Q: What surface does this antibody Fv cover on its target, a Halobacterial output domain-containing protein from Rhodobacterales?

The target sequence is: MTITATIDEHEAVTLTYTRMNTTSNLGVPDAASFADDLLSTFNPEQADIVRAGYNILVTAEGVTVEVYPNSFPIPWQHIASVVEQLNA

The starting Fv is: VH: QVQLVQSGAEVKKPGASVKVSCKASGYTFTSYSINWVRQATGQGLEWMGWMYPGDGKTGYAQKFQGRVTMTRNTSISTAYMELSSLRSEDTAVYYCARNPQVDRRKGKKFTSVWGQGTTVTVSS VL: QSVLTQPPSVSAAPGQKVTISCSGSSSYMEEGLVYWYQQLPGTAPKLLIYSFSLRVSGIPDRFSGSKSGTSATLGITGLQTGDEADYYCGTVKRSGGYTAVFGGGTKLTVL

Co-folded model of the target and the binder:
Amino acid sequence: MTITATIDEHEAVTLTYTRMNTTSNLGVPDAASFADDLLSTFNPEQADIVRAGYNILVTAEGVTVEVYPNSFPIPWQHIASVVEQLNA
Amino acid sequence: QVQLVQSGAEVKKPGASVKVSCKASGYTFTSYSINWVRQATGQGLEWMGWMYPGDGKTGYAQKFQGRVTMTRNTSISTAYMELSSLRSEDTAVYYCARNPQVDRRKGKKFTSVWGQGTTVTVSS
Amino acid sequence: QSVLTQPPSVSAAPGQKVTISCSGSSSYMEEGLVYWYQQLPGTAPKLLIYSFSLRVSGIPDRFSGSKSGTSATLGITGLQTGDEADYYCGTVKRSGGYTAVFGGGTKLTVL
């Protein structure tokens, strides 16, 4: 399972999930704070994050990124890598 | 100004307990976790655990489970770490630290705050 | 044995460059956030770098961080005598519950 993340010049993030031969994407609009929001989930007190373009729900297994009506789960083991890719 | 001020040095005998205090100022004490980290003389940093003042939840490093208790008194913005059944190898400087946090709107700073340390000496 | 491995010491002359490595298992180095701390003699640790490569505000750009696989590196250029200190890497991860660990530390001597 591989999760990749890119951010474009308009501050939109694309999250991509790849497992075996299956690929799926989520576009995250208005994502200027997205990498910082993910970093803050490493604080054990962090509650769900609500933004204009997306929500980040903190769960036992990681986070779920919501861009209604779609969602994209990111397990804890992948969050640091996603942040690193967004700050590269 | 964010500040953590710890209680003074302690000298204890083996088998006793010690309780170190950490008074917070300059921020909303109940909103951010406090970590406890210790350092024996000439040795490295050792994480002991965290406590969230908002609801009192804790997580302890496995090495200290059963001997450490981390608490707070929110009315005086003070965190506490109590270590029981002291041994000579518990001789160390004990630090409280607020979790590193990102407080980012464009241009805002990442912050990290540590107390000054409390020397605990365990000797017979 | 430390979960995160650092060299015990490094040294260089003023104006030179050093690097300090930090390595560990993938669960710490790839799943966790990596931080770098400076500890001057007799003081509390000071955060330099968070999330592998991001400098805390006010830290000069001659301090840098990078990561490759399960190894992270702190780089210090233009060495000054005031950089003589102990340097620690640390990680924070959430998988399997919140956990923080530190490397054994590296003593930097500026000759």

A: Mainly two helical stretches, D36 to F42 and W76 to N87, and the loop from N43 to Q46. Every structure and binding effect here is computed rather than measured. HC and LC mark the binder's heavy and light chains, each numbered sequentially; unprefixed residues are the target's. Each step starts from the template, the best design so far, which only a better variant replaces.

Q: In CDR-L3, LC R94 hydrogen-bonds to the T41 backbone and lies against F42 and W76, while LC S95 grazes W76. How would binding shift with LC R94->T and LC S95->R?

A: It is predicted to weaken greatly, with no reliable pose. Threonine probably lacks arginine's reach, though either change could be responsible.

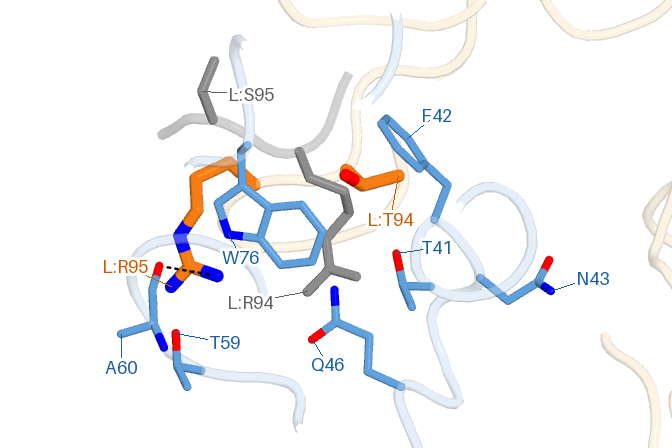
LC R94->T and LC S95->R near T41, F42 and W76, with old side chains gray, new ones orange and target residues blue. Throughout, dashed lines are the polar contacts of just the one model drawn; the discussion ignores those that don't recur across predictions.

Q: LC V92 only brushes F42. Is weaker binding predicted for LC V92->L with LC S95->G, beside W76?

A: No, comparable binding is expected. Both new residues make only glancing contact. LC F52 gains contact with A80, but the LC K67 salt bridge to E84 and the HC S33 backbone bond to E45 disappear.

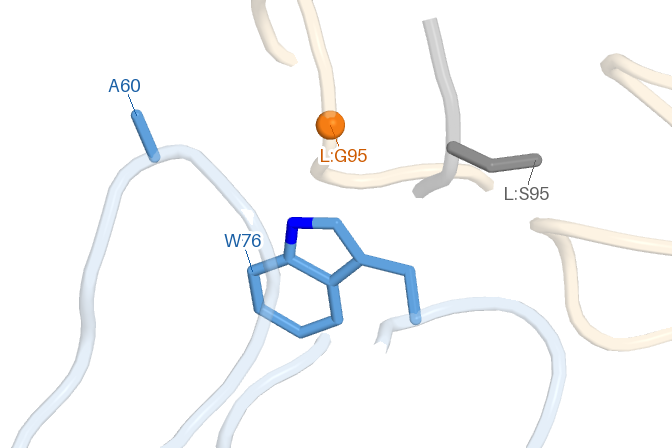
LC S95->G beside A60 and W76.

Q: LC L54, in CDR-L2, rests on N87. What does LC L54->N do to the strength of the complex?

A: Nothing notable is predicted. Asparagine hardly reaches N87, suggesting that leucine's contact contributes little.

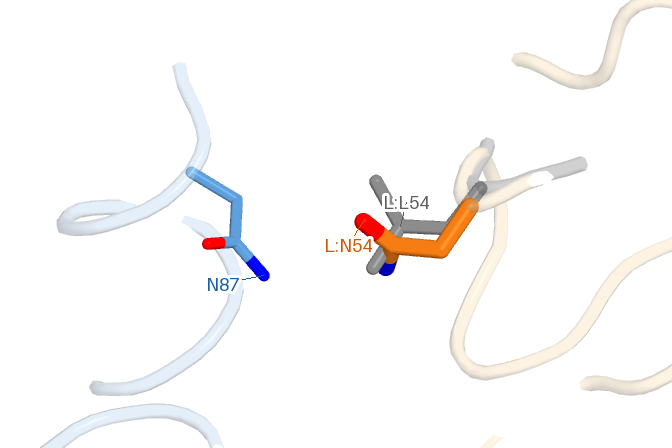
LC L54->N beside N87.

Q: LC Y98 leans on P44. How would binding respond to LC Y98->G?

A: It is expected to hold steady. The ring's contact goes, along with some elsewhere, but LC R94 now meets P44 and bonds to the Q46 backbone, which may compensate.

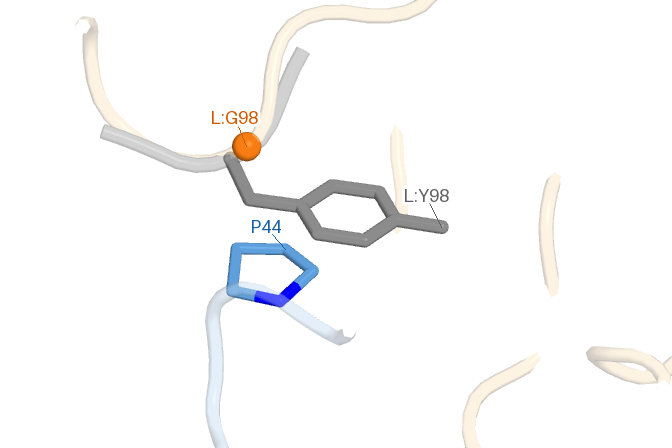
LC Y98->G near P44, with the old binder laid onto the new pose.

Q: LC L33, in CDR-L1, nestles among L39, F42 and A80. Is LC L33->W expected to bind less well than the template?

A: Yes, far weaker binding is predicted, and no convincing pose emerges. The indole is probably too bulky for this hydrophobic spot between the helices.

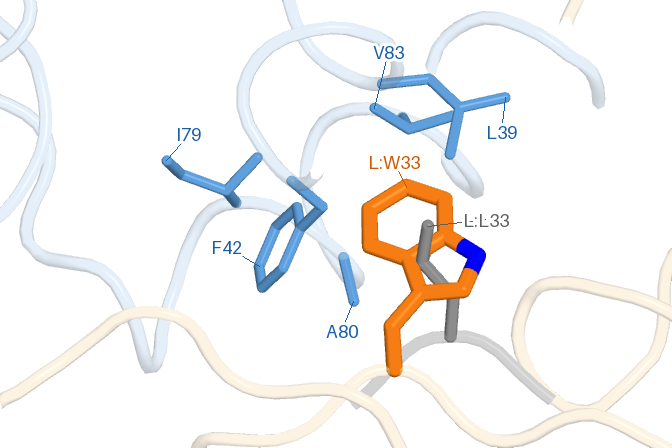
LC L33->W among L39, F42 and A80.

Q: LC E31 lies against Q77. What does LC E31->T do to the complex?

A: Its predicted strength is about the same. Threonine meets F42 and HC R104 pairs with D37, while LC L33 loses L39 and A80. These and other shifts may cancel out.

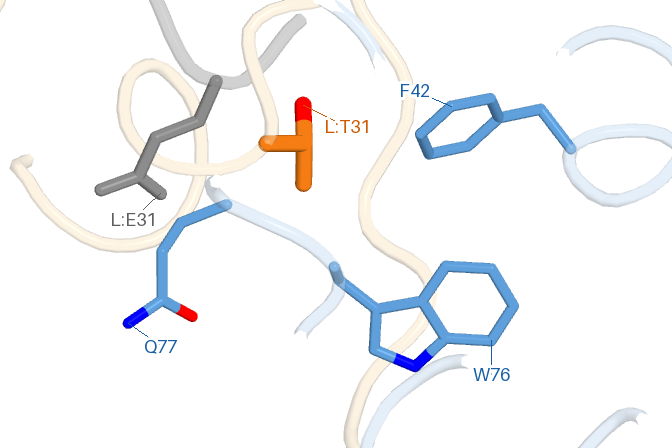
LC E31->T near F42, W76 and Q77.

Q: How would binding shift with LC L33->Y and LC V92->I, replacing the leucine against L39, F42 and A80 and the valine skimming F42?

A: It is predicted to weaken, and the pose is uncertain. An aromatic ring may again fit poorly at LC 33, but isoleucine's share cannot be separated.

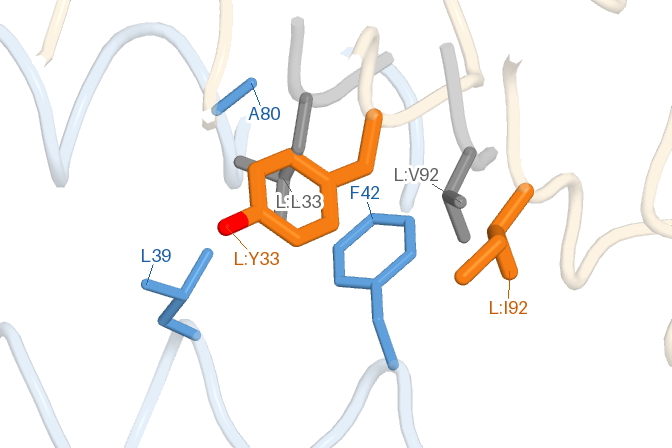
LC L33->Y and LC V92->I near L39, F42 and A80.

Q: HC V102, in CDR-H3, touches D36, and LC L54 touches N87. Would one expect HC V102->P with LC L54->F to bind less well?

A: No, better binding is expected, and both changes enter the template. Proline keeps the D36 contact and may stiffen its loop, while phenylalanine spreads across V83, E84 and N87. That broader packing plausibly helps, despite the loss of the LC K67 salt bridge.

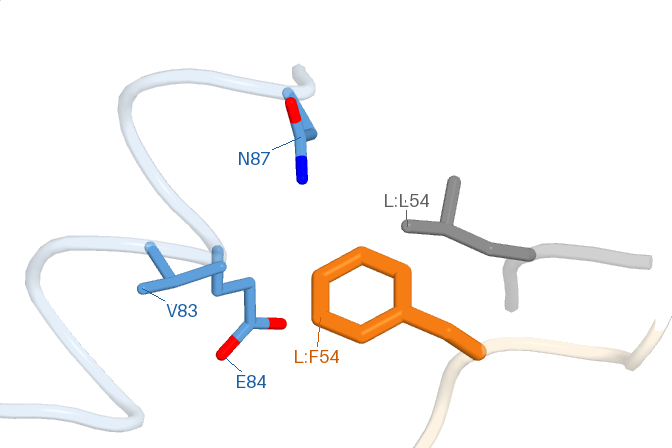
LC L54->F beside V83, E84 and N87.

Q: LC G32 grazes F42, and LC S53 grazes E84. What do LC G32->I and LC S53->L do to the complex?

A: They weaken it in the prediction. Leucine settles against E84 while LC F54 loses that contact, and isoleucine finds no steady partner. Competition for E84, or strain from replacing glycine, could be the cause.

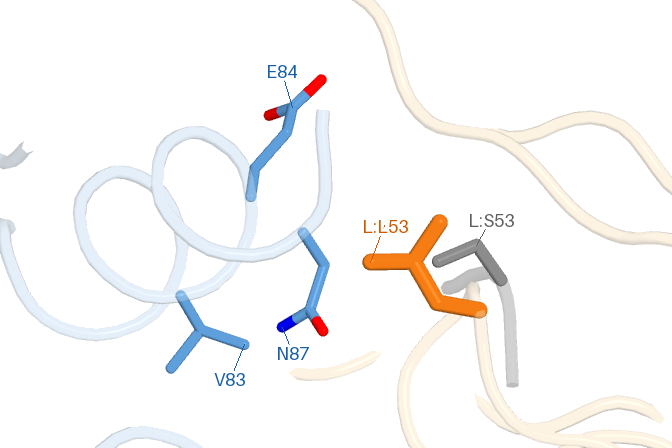
LC S53->L near V83, E84 and N87, with the old binder laid onto the new pose.

Q: LC R94 now bonds to the T41 and Q46 backbones while lying on F42 and W76. How would binding shift with LC R94->W plus LC G32->L, beside F42?

A: A large drop is predicted, with no dependable pose. Tryptophan probably cannot reproduce arginine's hydrogen bonds, although losing glycine may also matter.

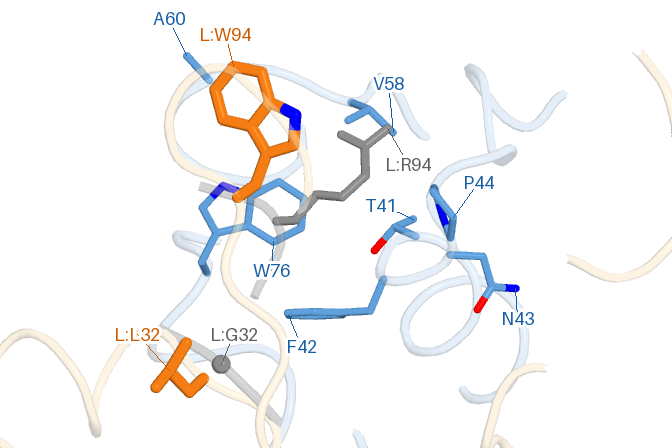
LC R94->W and LC G32->L near T41, F42 and W76, with the variant laid onto the template's pose.

Q: HC P102 sits against D36. Is weaker binding expected from HC P102->A?

A: Yes, weaker binding is predicted. Alanine still meets D36, so the contacts do not explain it. Proline's ring may hold the loop in a useful shape.

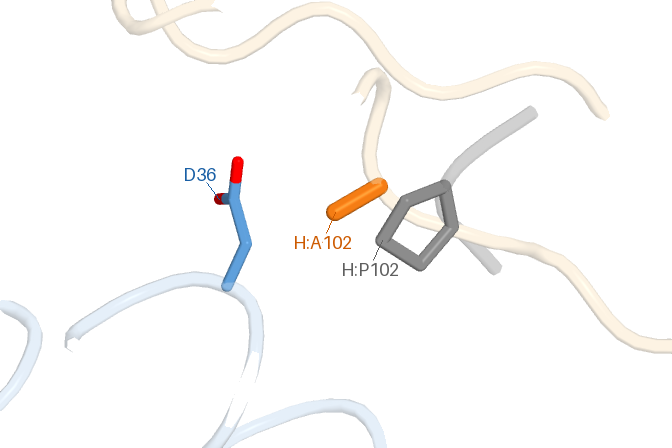
HC P102->A beside D36.

Q: LC S95 now rests on W76, and LC G32 brushes F42. What do LC G32->L and LC S95->I do to binding strength?

A: They are predicted to reduce it sharply, leaving no trustworthy pose. Every variant replacing LC G32 fares worse, hinting at tight space or a backbone shape that needs glycine, but each carries a second change.

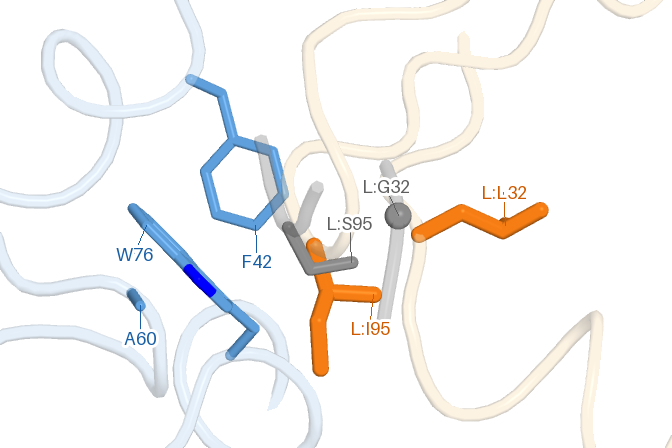
LC S95->I and LC G32->L near F42, A60 and W76.

Q: LC V92 presses against F42 in this template. How would binding shift with LC V92->S?

A: It is predicted to strengthen, and serine joins the template. Serine scarcely touches F42, but LC R94 gains backbone bonds to N43 and P44 and lies against P44. The smaller, polar neighbor may let arginine settle into the target loop.

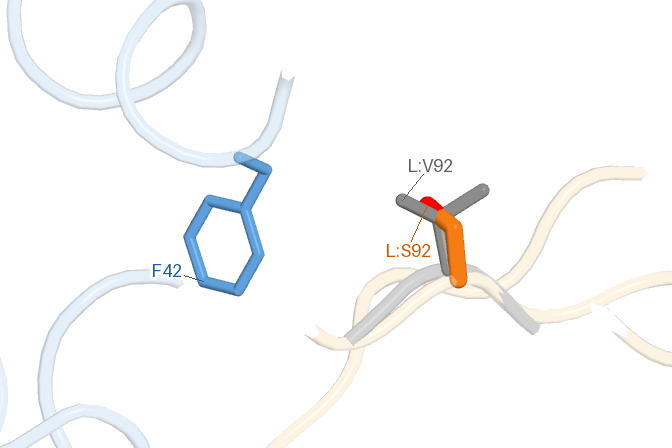
LC V92->S beside F42.

Q: HC P102 now contacts D36 and S40, and LC S92 skims F42. Is HC P102->V with LC S92->T predicted to bind less well?

A: Yes, weaker binding is expected. Valine keeps D36 but misses S40, threonine still only skims F42, and LC R94 loses its P44 backbone bond. Either change could contribute.

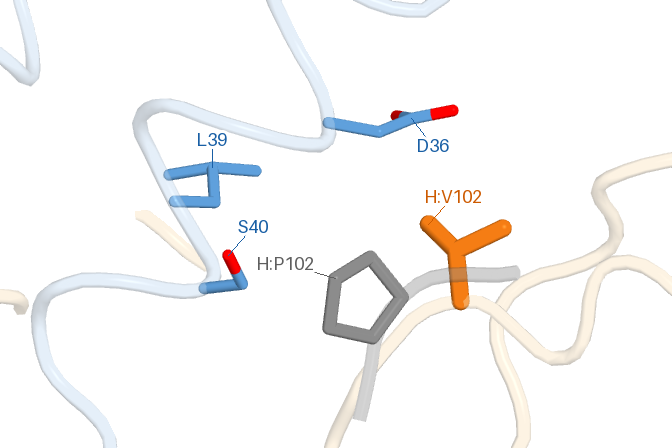
HC P102->V near D36, L39 and S40.

Q: HC K108, in CDR-H3, hardly reaches D36 and N87. What does HC K108->R do to the complex?

A: Nothing notable for predicted strength, so lysine stays. Arginine forms a salt bridge with D36 and a hydrogen bond to N87, perhaps offset by the cost of shedding water.

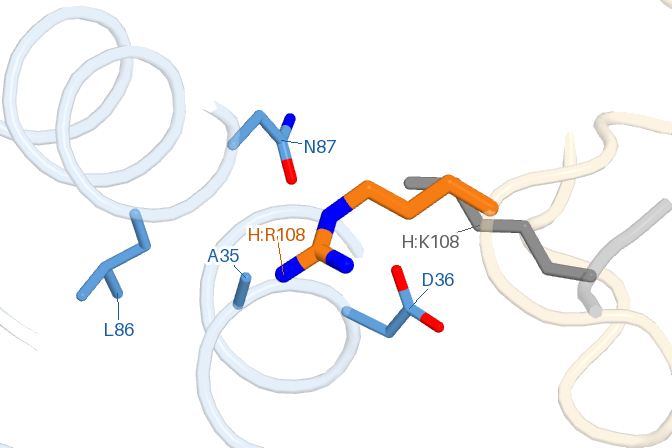
HC K108->R near D36 and N87.

Q: Which design ranks highest overall?

A: The one carrying HC V102->P, LC L54->F and LC V92->S. It is predicted to bind far better than the start, with moderate confidence in its modelled interface.

Its sequence is: VH: QVQLVQSGAEVKKPGASVKVSCKASGYTFTSYSINWVRQATGQGLEWMGWMYPGDGKTGYAQKFQGRVTMTRNTSISTAYMELSSLRSEDTAVYYCARNPQPDRRKGKKFTSVWGQGTTVTVSS VL: QSVLTQPPSVSAAPGQKVTISCSGSSSYMEEGLVYWYQQLPGTAPKLLIYSFSFRVSGIPDRFSGSKSGTSATLGITGLQTGDEADYYCGTSKRSGGYTAVFGGGTKLTVL

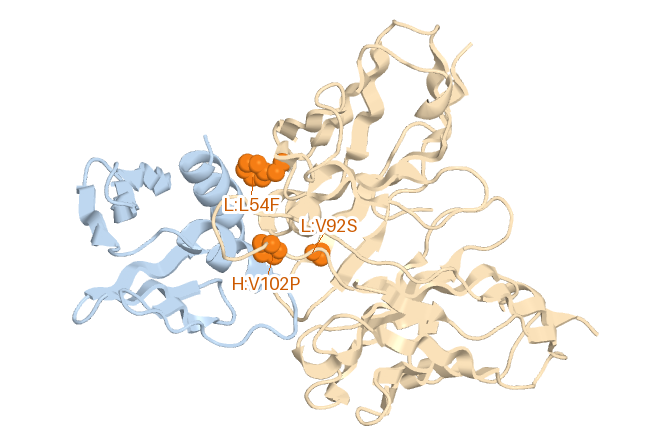
The whole final complex, with the target pale blue, the binder pale orange and side chains that differ from the start as orange spheres.

Q: What does this target want from a binder?

A: The predictions favor leucine at LC 33, fitted among L39, F42 and A80, and arginine at LC 94, lying across F42 and W76 while bonding to the backbone of T41, N43, P44 and Q46. They also favor a small serine at LC 92 and a rigid proline at HC 102. Phenylalanine at LC 54 covers V83, E84 and N87, though its benefit is never isolated. HC S33, HC W50, HC Y52 and HC N99 contact N43 to E45, but are never varied.

The predictions argue against aromatic bulk at LC 33 and, less certainly because those changes come in pairs, against replacing LC R94 or LC G32. Extra polar contacts alone, as at HC 108, need not improve predicted binding; snug fit around F42 and loop shape appear to matter more.